# A minibinder on the strands of a HutD-family protein

The target is a HutD-family protein from Pseudoclavibacter. The site is formed by several β-strands and their adjoining loops, where nonpolar side chains lie among many acidic ones. The binder, 63 residues long, meets it mainly with its first strand and a helix. All structures and outcomes described here come from a model, and none has been measured.

Target sequence: MKIVTPQSLPRERLGTDLRSGSVHEIWRDPDDEVDPRWSLSLVDVKRNVKSLHRPEGTVDHWLGISGPQLRLVDGTRQEKVRADHQIVVESTTPLLLLRSSIGRAKSTRLLRVTRKSEMQPIILGRVFVSDPVEFDTDVRAIYLISGRLRVADTDLAEGEAAIFDDTVPPVMHSDGAFVATMAIPCVEVPQGS

Starting binder: SIRIYFIDLRLTSSRNPDGGRRGTRQVELYAYLSSDVSPEDRRVVESFARRQARRFQRFLRRR

Computed backbone of the complex, before any changes:
């Protein structure tokens, strides 16, 4: 298990305008490669992003964490980012991120996974933990949105992540926490002829 | 063509009274997928959602 504190990591630009927000990469797999199979990032959007690019052959998964409403626009389609379900963007057409001004100048915070298109679907979700729990072995990472969470014998602070790249998720304890999860489900072997 | 998929995975923990102890906890997990999600992706997501729900339920019962 590896603990990641995104705010202690190098801040990357969101889009081409430095004022639009920031990206902190939480983890990539393989972690020693320039072109990983997937990457998990924390994204803070302060202003509209006119054109967010990613390489061909990749798919994005987005989950809302906090802050004002944000819309993802892909040509003629648009979807609101939510905290209770993810949005999957398969097209690599540059993505428009449109903020609602309801929350004034607050950033909109999201989790983003970019994966190779040949991978199985990645599942982003949110869970409220009020008792000891075990997550499925396919859960590869968690992010503590709010509250207190103990992961095995380690206390996770709000805004920190735990990565289970080569281990199973341990038992977790809380009396009230919202936790984001990232799972990479095992896929059944397709039946041949 | 270009698509944005919805995959709605909702996990809740609720507390219920029981006859023997204060509150029997139940977990409700919903996998909601928009109509343009492929049958393969739907199967994978729904299978994971069910496994996660069973794991939460079994663990809560051990308490």
């Amino acid at each position: 298990m590896k603990i990641v504190t995104p705010q202690s990591l190098p801040r990357e630009r969101l889009g081409t305008d430095l004022r639009s927000g920031s990206v902190h990469e939480i983890w990539r797999d393989p972690d020693d490669e320039v072109d990983p199979r997937w990457s998990l990032s924390l994204v803070d959007v302060k202003r509209n992003v006119k054109s967010l690019h990613r390489p061909e052959g990749t798919v994005d998964h987005w989950l809302g964490i906090s802050g004002p409403q944000l819309r993802l626009v892909d040509g003629t389609r648009q979807e609101k980012v939510r905290a209770d379900h993810q949005i999957v963007v398969e097209s690599t057409t540059p993505l428009l991120l449109l903020r609602s001004s309801i929350g004034r100048a607050k950033s909109t915070r999201l989790l983003r996974v970019t994966r190779k298109s040949e991978m199985q679907p990645i599942i982003l979700g949110r869970v409220f933990v009020s008792d000891p729990v075990e997550f499925d072995t396919d859960v590869r990472a968690i992010y503590l949105i709010s509250g207190r969470l103990r992961v095995a014998d380690t206390d996770l602070a709000e805004g920190e992540a735990a990565i289970f790249d080569d281990t199973v998720p341990p038992v977790m304890h809380s009396d009230g926490a919202f936790v984001a999860t990232m799972a990479i489900p095992c896929v059944e072997v397709p039946q041949g002829s | 063509s270009i698509r944005i998929y919805f995959i709605d995975l909702r996990l809740t923990s609720s507390r219920n009274p029981d006859g023997g102890r204060r509150g029997t906890r139940q977990v409700e997990l919903y996998a909601y997928l928009s109509s343009d999600v492929s049958p393969e992706d739907r199967r994978v997501v729904e299978s994971f959602a069910r496994r996660q729900a069973r794991r939460f339920q079994r663990f809560l019962r051990r308490r």

At the start, the binder's first strand pairs with the target's backbone from Q86 to E90, while its helix covers target I123 and the loop around V133. Mutations are always in the binder, and residues numbered above 63 always belong to the target. Each mutant is built on and compared with the current lead, the best design up to that point.

## The first strand and the middle of the helix

The first mutant combines R3A, D8E and F48H. On the strand, R3 pairs through its backbone with target E90, and D8 touches H85 close to the like-charged D84. On the helix, F48 lies against I123, D136, D138, V139 and A183. The combination is predicted to stabilize the complex and becomes the current lead. The binder shifts: A3 now pairs with V88, S1 takes over E90, and I2 bonds to R77. E8 remains near D84, while H48 keeps I123, D136 and A183. The new strand register may suit the site better, as may a polar ring at an acidic rim, but the mutations cannot be credited separately.

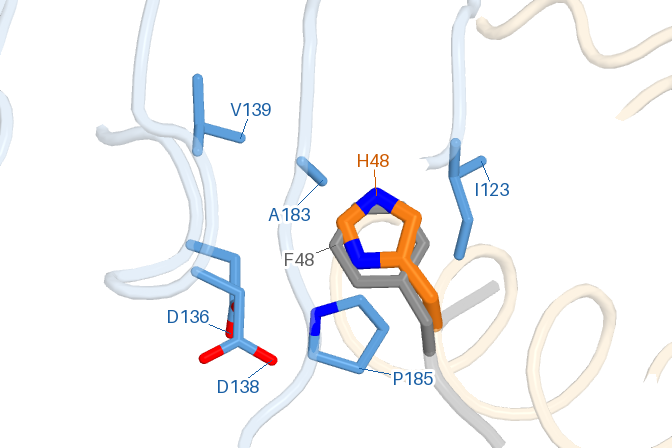
F48H with target I123, D136, D138, V139, A183 and P185, with the old side chain in gray, the new one in orange and target residues in blue. Throughout, dashed lines are the polar contacts of just the one model drawn; the text counts only contacts that most of the models share.

I7V and L9I alter the same strand further along. I7 touches target I123 and pairs with R126, and L9 pairs with R126 and F128 while resting on V127. By the model, this mutant is less likely to bind. V7 only grazes G125 and R126, and I9 keeps just the F128 pairing. Losing the contact with I123 may loosen the strand, though either mutation could be responsible.

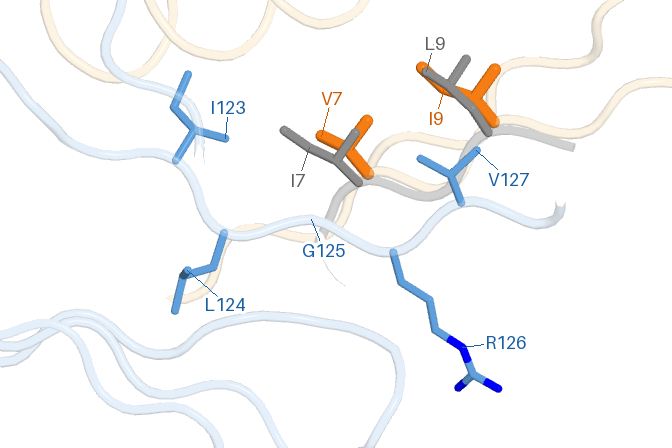
I7V and L9I beside the target stretch from I123 to V127.

I4D, H48K and R62K come together. Strand residue I4 sits against target E79 and I87, H48 meets I123, D136 and A183, and R62, late in the helix, just reaches E134. The trio is predicted to destabilize the complex greatly, and the model cannot place the binder reliably. One plausible cause is that aspartate puts a negative charge beside E79 and removes nonpolar cover from I87.

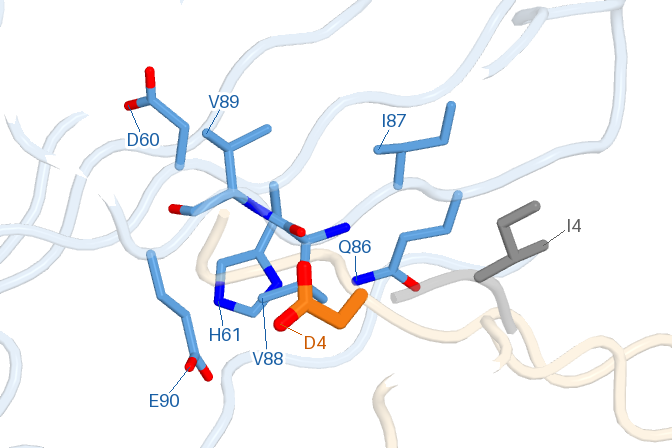
I4D, overlaid on the earlier design's pose, with target residues including Q86, I87, V88 and V89.

F6Q alone replaces a strand ring that lies against target D84 and H85. The mutant is less likely to bind, by the model. Q6 still touches H85, but binder residues 7 and 9 lose their backbone bonds to R126 and F128. The ring probably helps position the strand, so its loss is felt beyond its own neighbors.

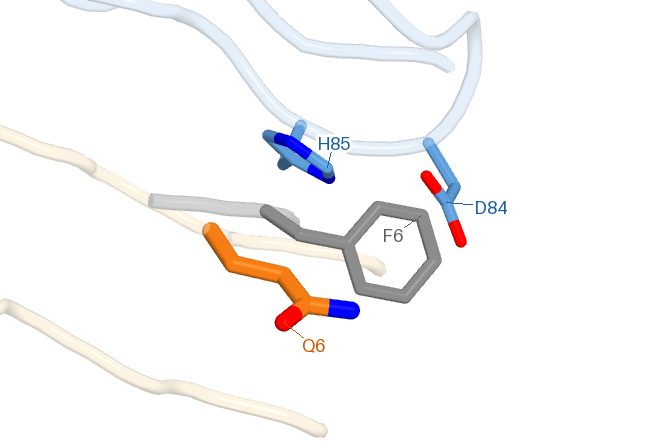
F6Q next to target D84 and H85.

## The helix face and its flanking contacts

D36N and R55F change charged residues: D36, in a binder loop, forms a salt bridge with target R77, and R55, on the helix, forms one with E134 while also touching D136. A large destabilization is predicted, with no dependable pose. Neither replacement can make a salt bridge, which suggests that at least one of these charge pairs matters.

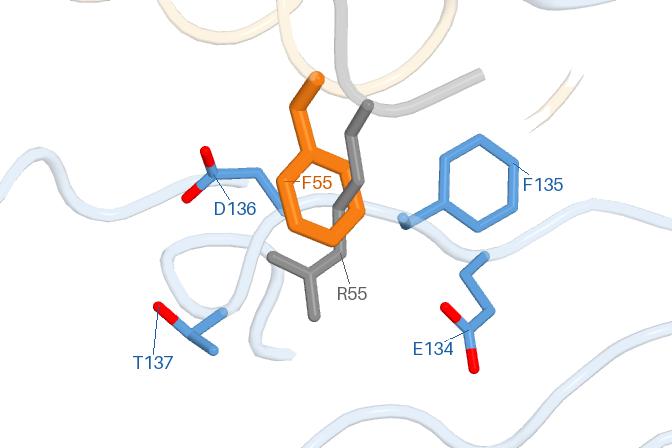
R55F with target E134, F135, D136 and T137.

L9I returns, now with F56M. L9 pairs with target R126 and F128 and touches V127, while F56 reaches from the helix to V127, V133, E134 and F135. This pair is predicted to stabilize the complex, and the current lead takes up both mutations. I9 preserves the leucine's contacts, M56 keeps only V127 and V133, and binder E8 gains a salt bridge with R126. Flexible methionine and strand-favoring isoleucine may fit well together around V127. The result also hints that I7V was the liability in the earlier pairing.

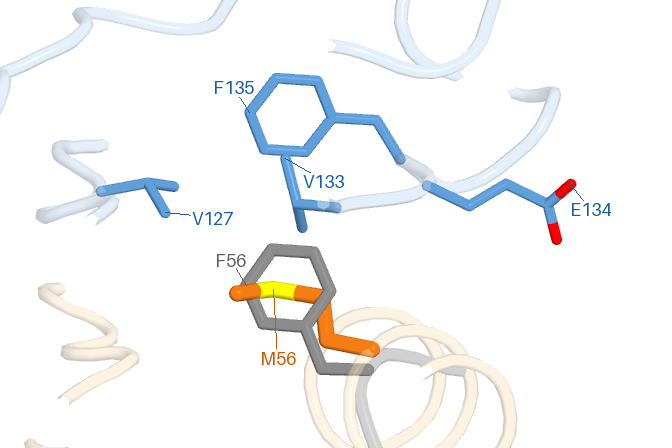
F56M with target V127, V133, E134 and F135.

The next mutant carries E8N and F59A. E8 holds its salt bridge with target R126 despite the nearby D84, and F59, late in the helix, covers P132, V133, E134 and V171. The model finds it much less likely to bind. N8 and A59 make only glancing contacts, and binder L11 loses its backbone bonds to F128 and S130. Removing a charge pair along with most of a nonpolar side chain probably frees this end of the interface.

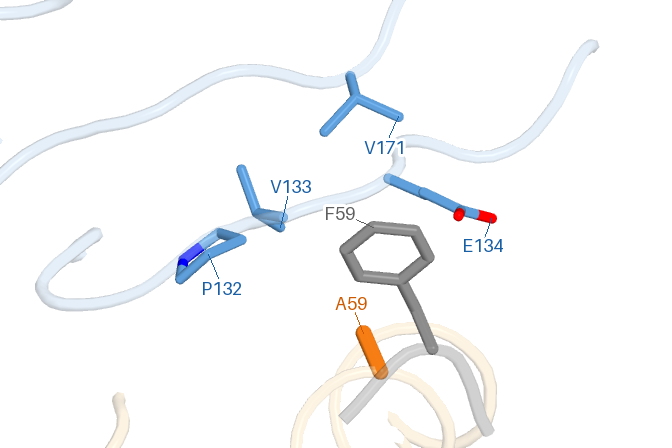
F59A with target P132, V133, E134 and V171.

R54A shortens a helix residue that has no lasting contact with the target. Predicted stability is essentially unchanged, and the current lead keeps R54. Alanine makes no steady contact either, and although binder R51 no longer lies against D136, position 54 appears to contribute little.

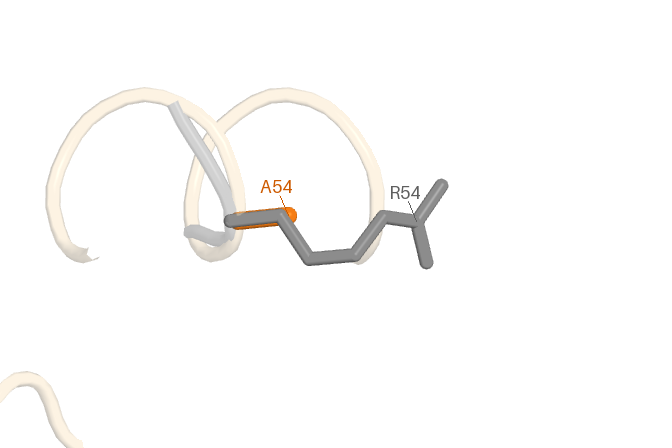
R54A, with no target residue near enough to be drawn.

## The strand's end and the loop it meets

L11H changes the far end of the first strand, where L11 makes backbone bonds with target F128 and S130 and touches D131 and V133. This single mutation is predicted to stabilize the complex and joins the current lead. H11 keeps the F128 pairing, lies along V129, S130, D131 and V133, and hydrogen-bonds to the backbone of S130 and D131. Histidine can both cover a surface and satisfy exposed backbone groups, which leucine's side chain cannot. That apparently outweighs the loss of the salt bridge between binder R63 and D131.

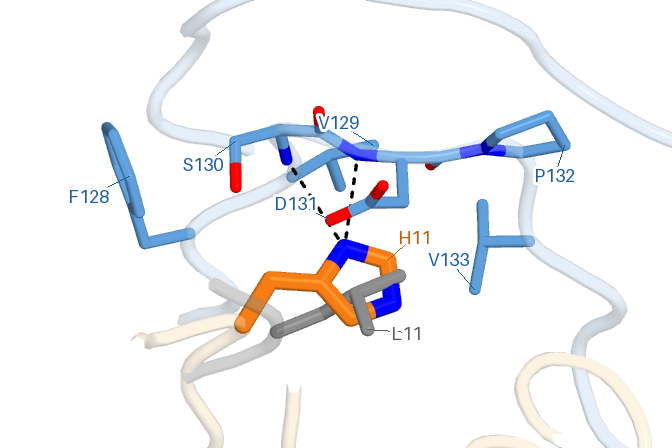
L11H with the target stretch from F128 to V133.

## Contacts across the strand and helix

F6Q, D41T and F59V are combined. F6 rests on target D84, D41 touches P121 near the like-charged E90, and F59 covers the patch from P132 to E134 along with V171. The predicted effect is a sharp destabilization. Q6 hydrogen-bonds to D84 and touches H85, T41 keeps P121 without the repulsion, and V59 loses V133 and V171. The polar changes look favorable locally, but F6Q was unfavorable alone and may be so again.

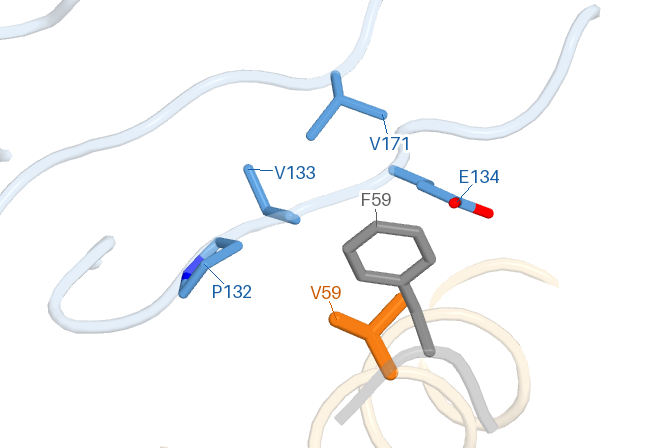
F59V with target P132, V133, E134 and V171.

A3R and I7E put charges at strand positions that pair through their backbones, A3 with target V88 and I7 with R126. Binding becomes far less likely, by the model, and no trustworthy pose emerges. Arginine was compatible with the starting register but may fit the shifted one poorly. Glutamate also favors a strand less than isoleucine does, so either could disturb the pairing.

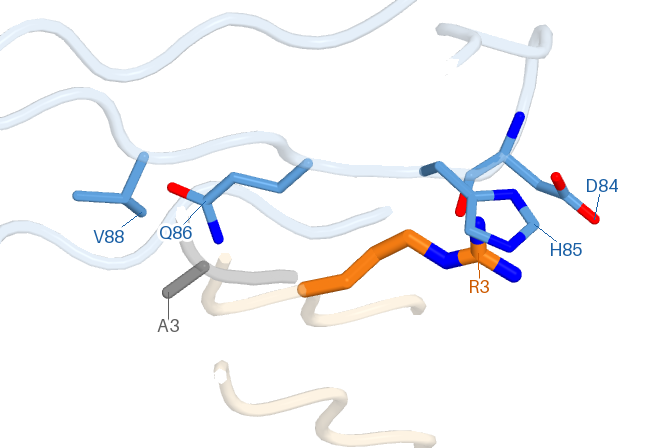
A3R, overlaid on the earlier design's pose, with target D84, H85, Q86 and V88.

Another mutant joins F6Q, I7V and D41T, replacing the ring against target D84, the isoleucine paired with R126 and the aspartate beside P121 and E90. It is predicted to destabilize the complex severely, leaving the binder's position uncertain. F6Q and I7V have each appeared in unfavorable mutants, and together they may undermine the middle of the strand.

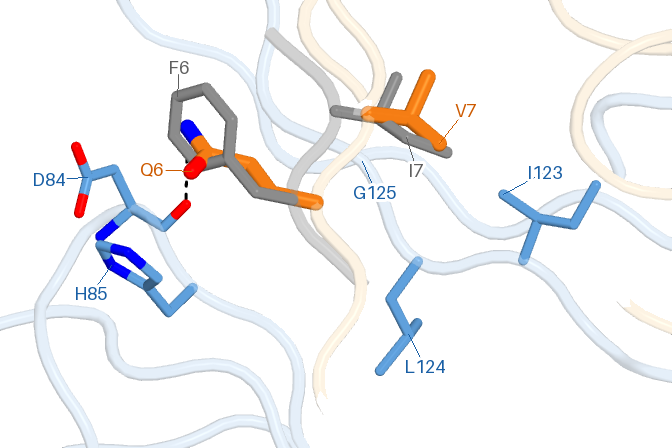
F6Q and I7V with target D84, H85, I123, L124 and G125.

A31I accompanies F59V. A31, on the binder's second strand, makes no steady target contact, whereas F59 touches P132, V133, E134 and V171. The mutant is about as likely to bind as the current lead, by the model, and is not kept. I31 makes no steady contact either, and V59 retains only P132 and E134. Unless I31 compensates, the full ring is dispensable, which points to F6Q or D41T in the earlier mutant containing F59V.

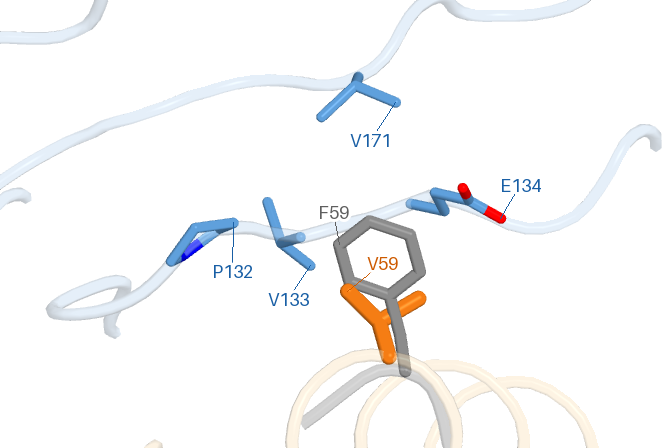
F59V beside target P132, V133, E134 and V171.

I9M, R10W and L60N act on both strand and helix. I9 pairs with target R126 and F128 and touches V127, R10 lies against F128, and L60 meets D131. Together they are predicted to destabilize the complex substantially. M9 keeps the isoleucine's contacts and W10 adds F178, but N60 only brushes P132, and the H11 side chain loses its hold on V129 and S130. The disturbance at this loop may cost more than the tryptophan adds, though its source is unclear.

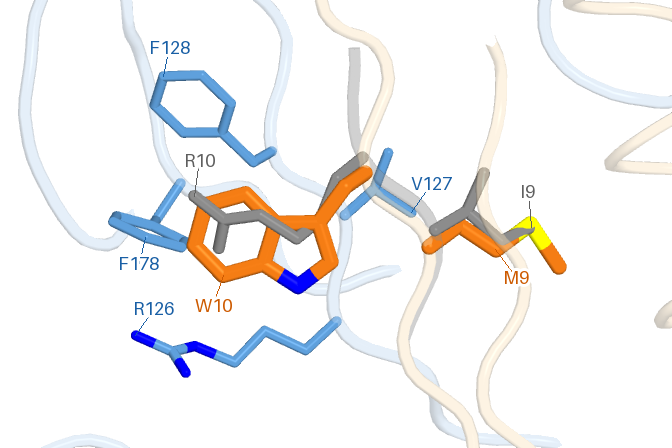
I9M and R10W with target R126, V127, F128 and F178.

Y5Q, F6K and E8R rewrite the middle of the strand. Y5 pairs with target Q86 and lies over Q86 and V88, F6 touches D84, and E8 forms a salt bridge with R126. The model rates this mutant far less likely to bind and settles on no reliable pose. The aromatic rings are gone and a positive charge replaces the partner of R126, and any of these changes could unseat the strand.

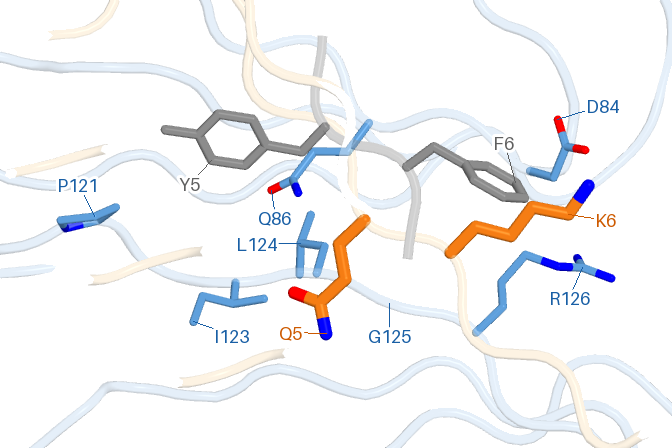
Y5Q and F6K, overlaid on the earlier design's pose, with target residues including D84, Q86, I123 and R126.

A3N, E8M and F59L alter the residue paired with target V88, the salt-bridge partner of R126, and the ring over P132, V133, E134 and V171. A large predicted destabilization follows. N3 keeps its pairing and adds a hydrogen bond to E90, while L59 loses only V171. M8 touches D84 but cannot form the salt bridge, and binder I7 and I9 lose their backbone bonds to R126. Since even valine seemed tolerable at position 59, E8M is the likelier cause.

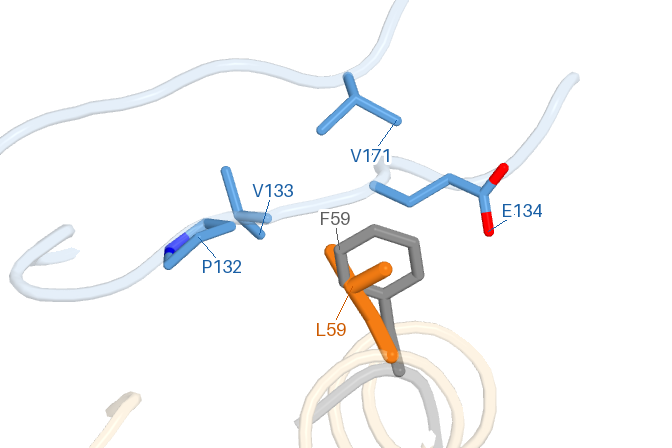
F59L with target P132, V133, E134 and V171.

## What the site asks of a binder

The best design overall is the L11H mutant, which also carries R3A, D8E, L9I, F48H and F56M. By the model, it is far more likely to bind than the starting design, and its interface is predicted with confidence.

Final binder: SIAIYFIEIRHTSSRNPDGGRRGTRQVELYAYLSSDVSPEDRRVVESHARRQARRMQRFLRRR

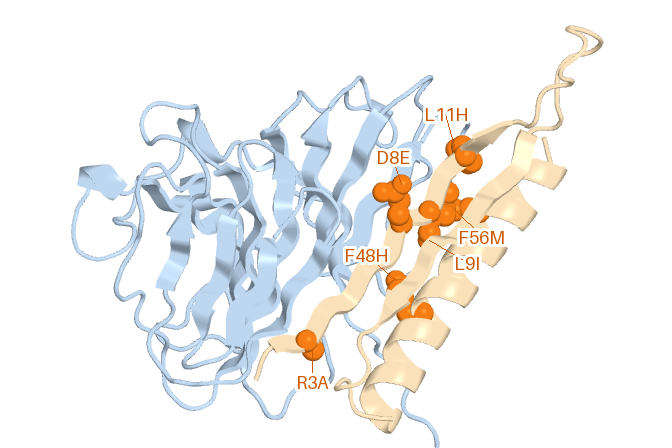
The whole final complex, with the target in pale blue, the binder in pale orange and side chains that differ from the start as orange spheres.

The predictions favor a binder strand that pairs first with target E90, V88 and Q86, then with R126 and F128. The clearest side-chain preferences, each tested alone, are phenylalanine over glutamine at position 6 and histidine over leucine at 11. Combined mutations more tentatively support a small residue at 3, isoleucine at 4, 7 and 9, tyrosine at 5, and glutamate at 8 to meet R126.

On the helix, the favored design sets H48 against I123 and A183 and M56 against V127 and V133. R51 and R55 answer the acidic D136, D138 and E134, while loop residue D36 meets R77. Position 59 appears to accept valine as well as phenylalanine, and positions 31 and 54 seem to matter little.

The predictions argue against replacing the strand's nonpolar side chains with polar or charged ones ahead of its histidine end, and against giving up the salt bridges to R77, R126 and E134. An added contact offers little in these models when the strand's pairing suffers elsewhere.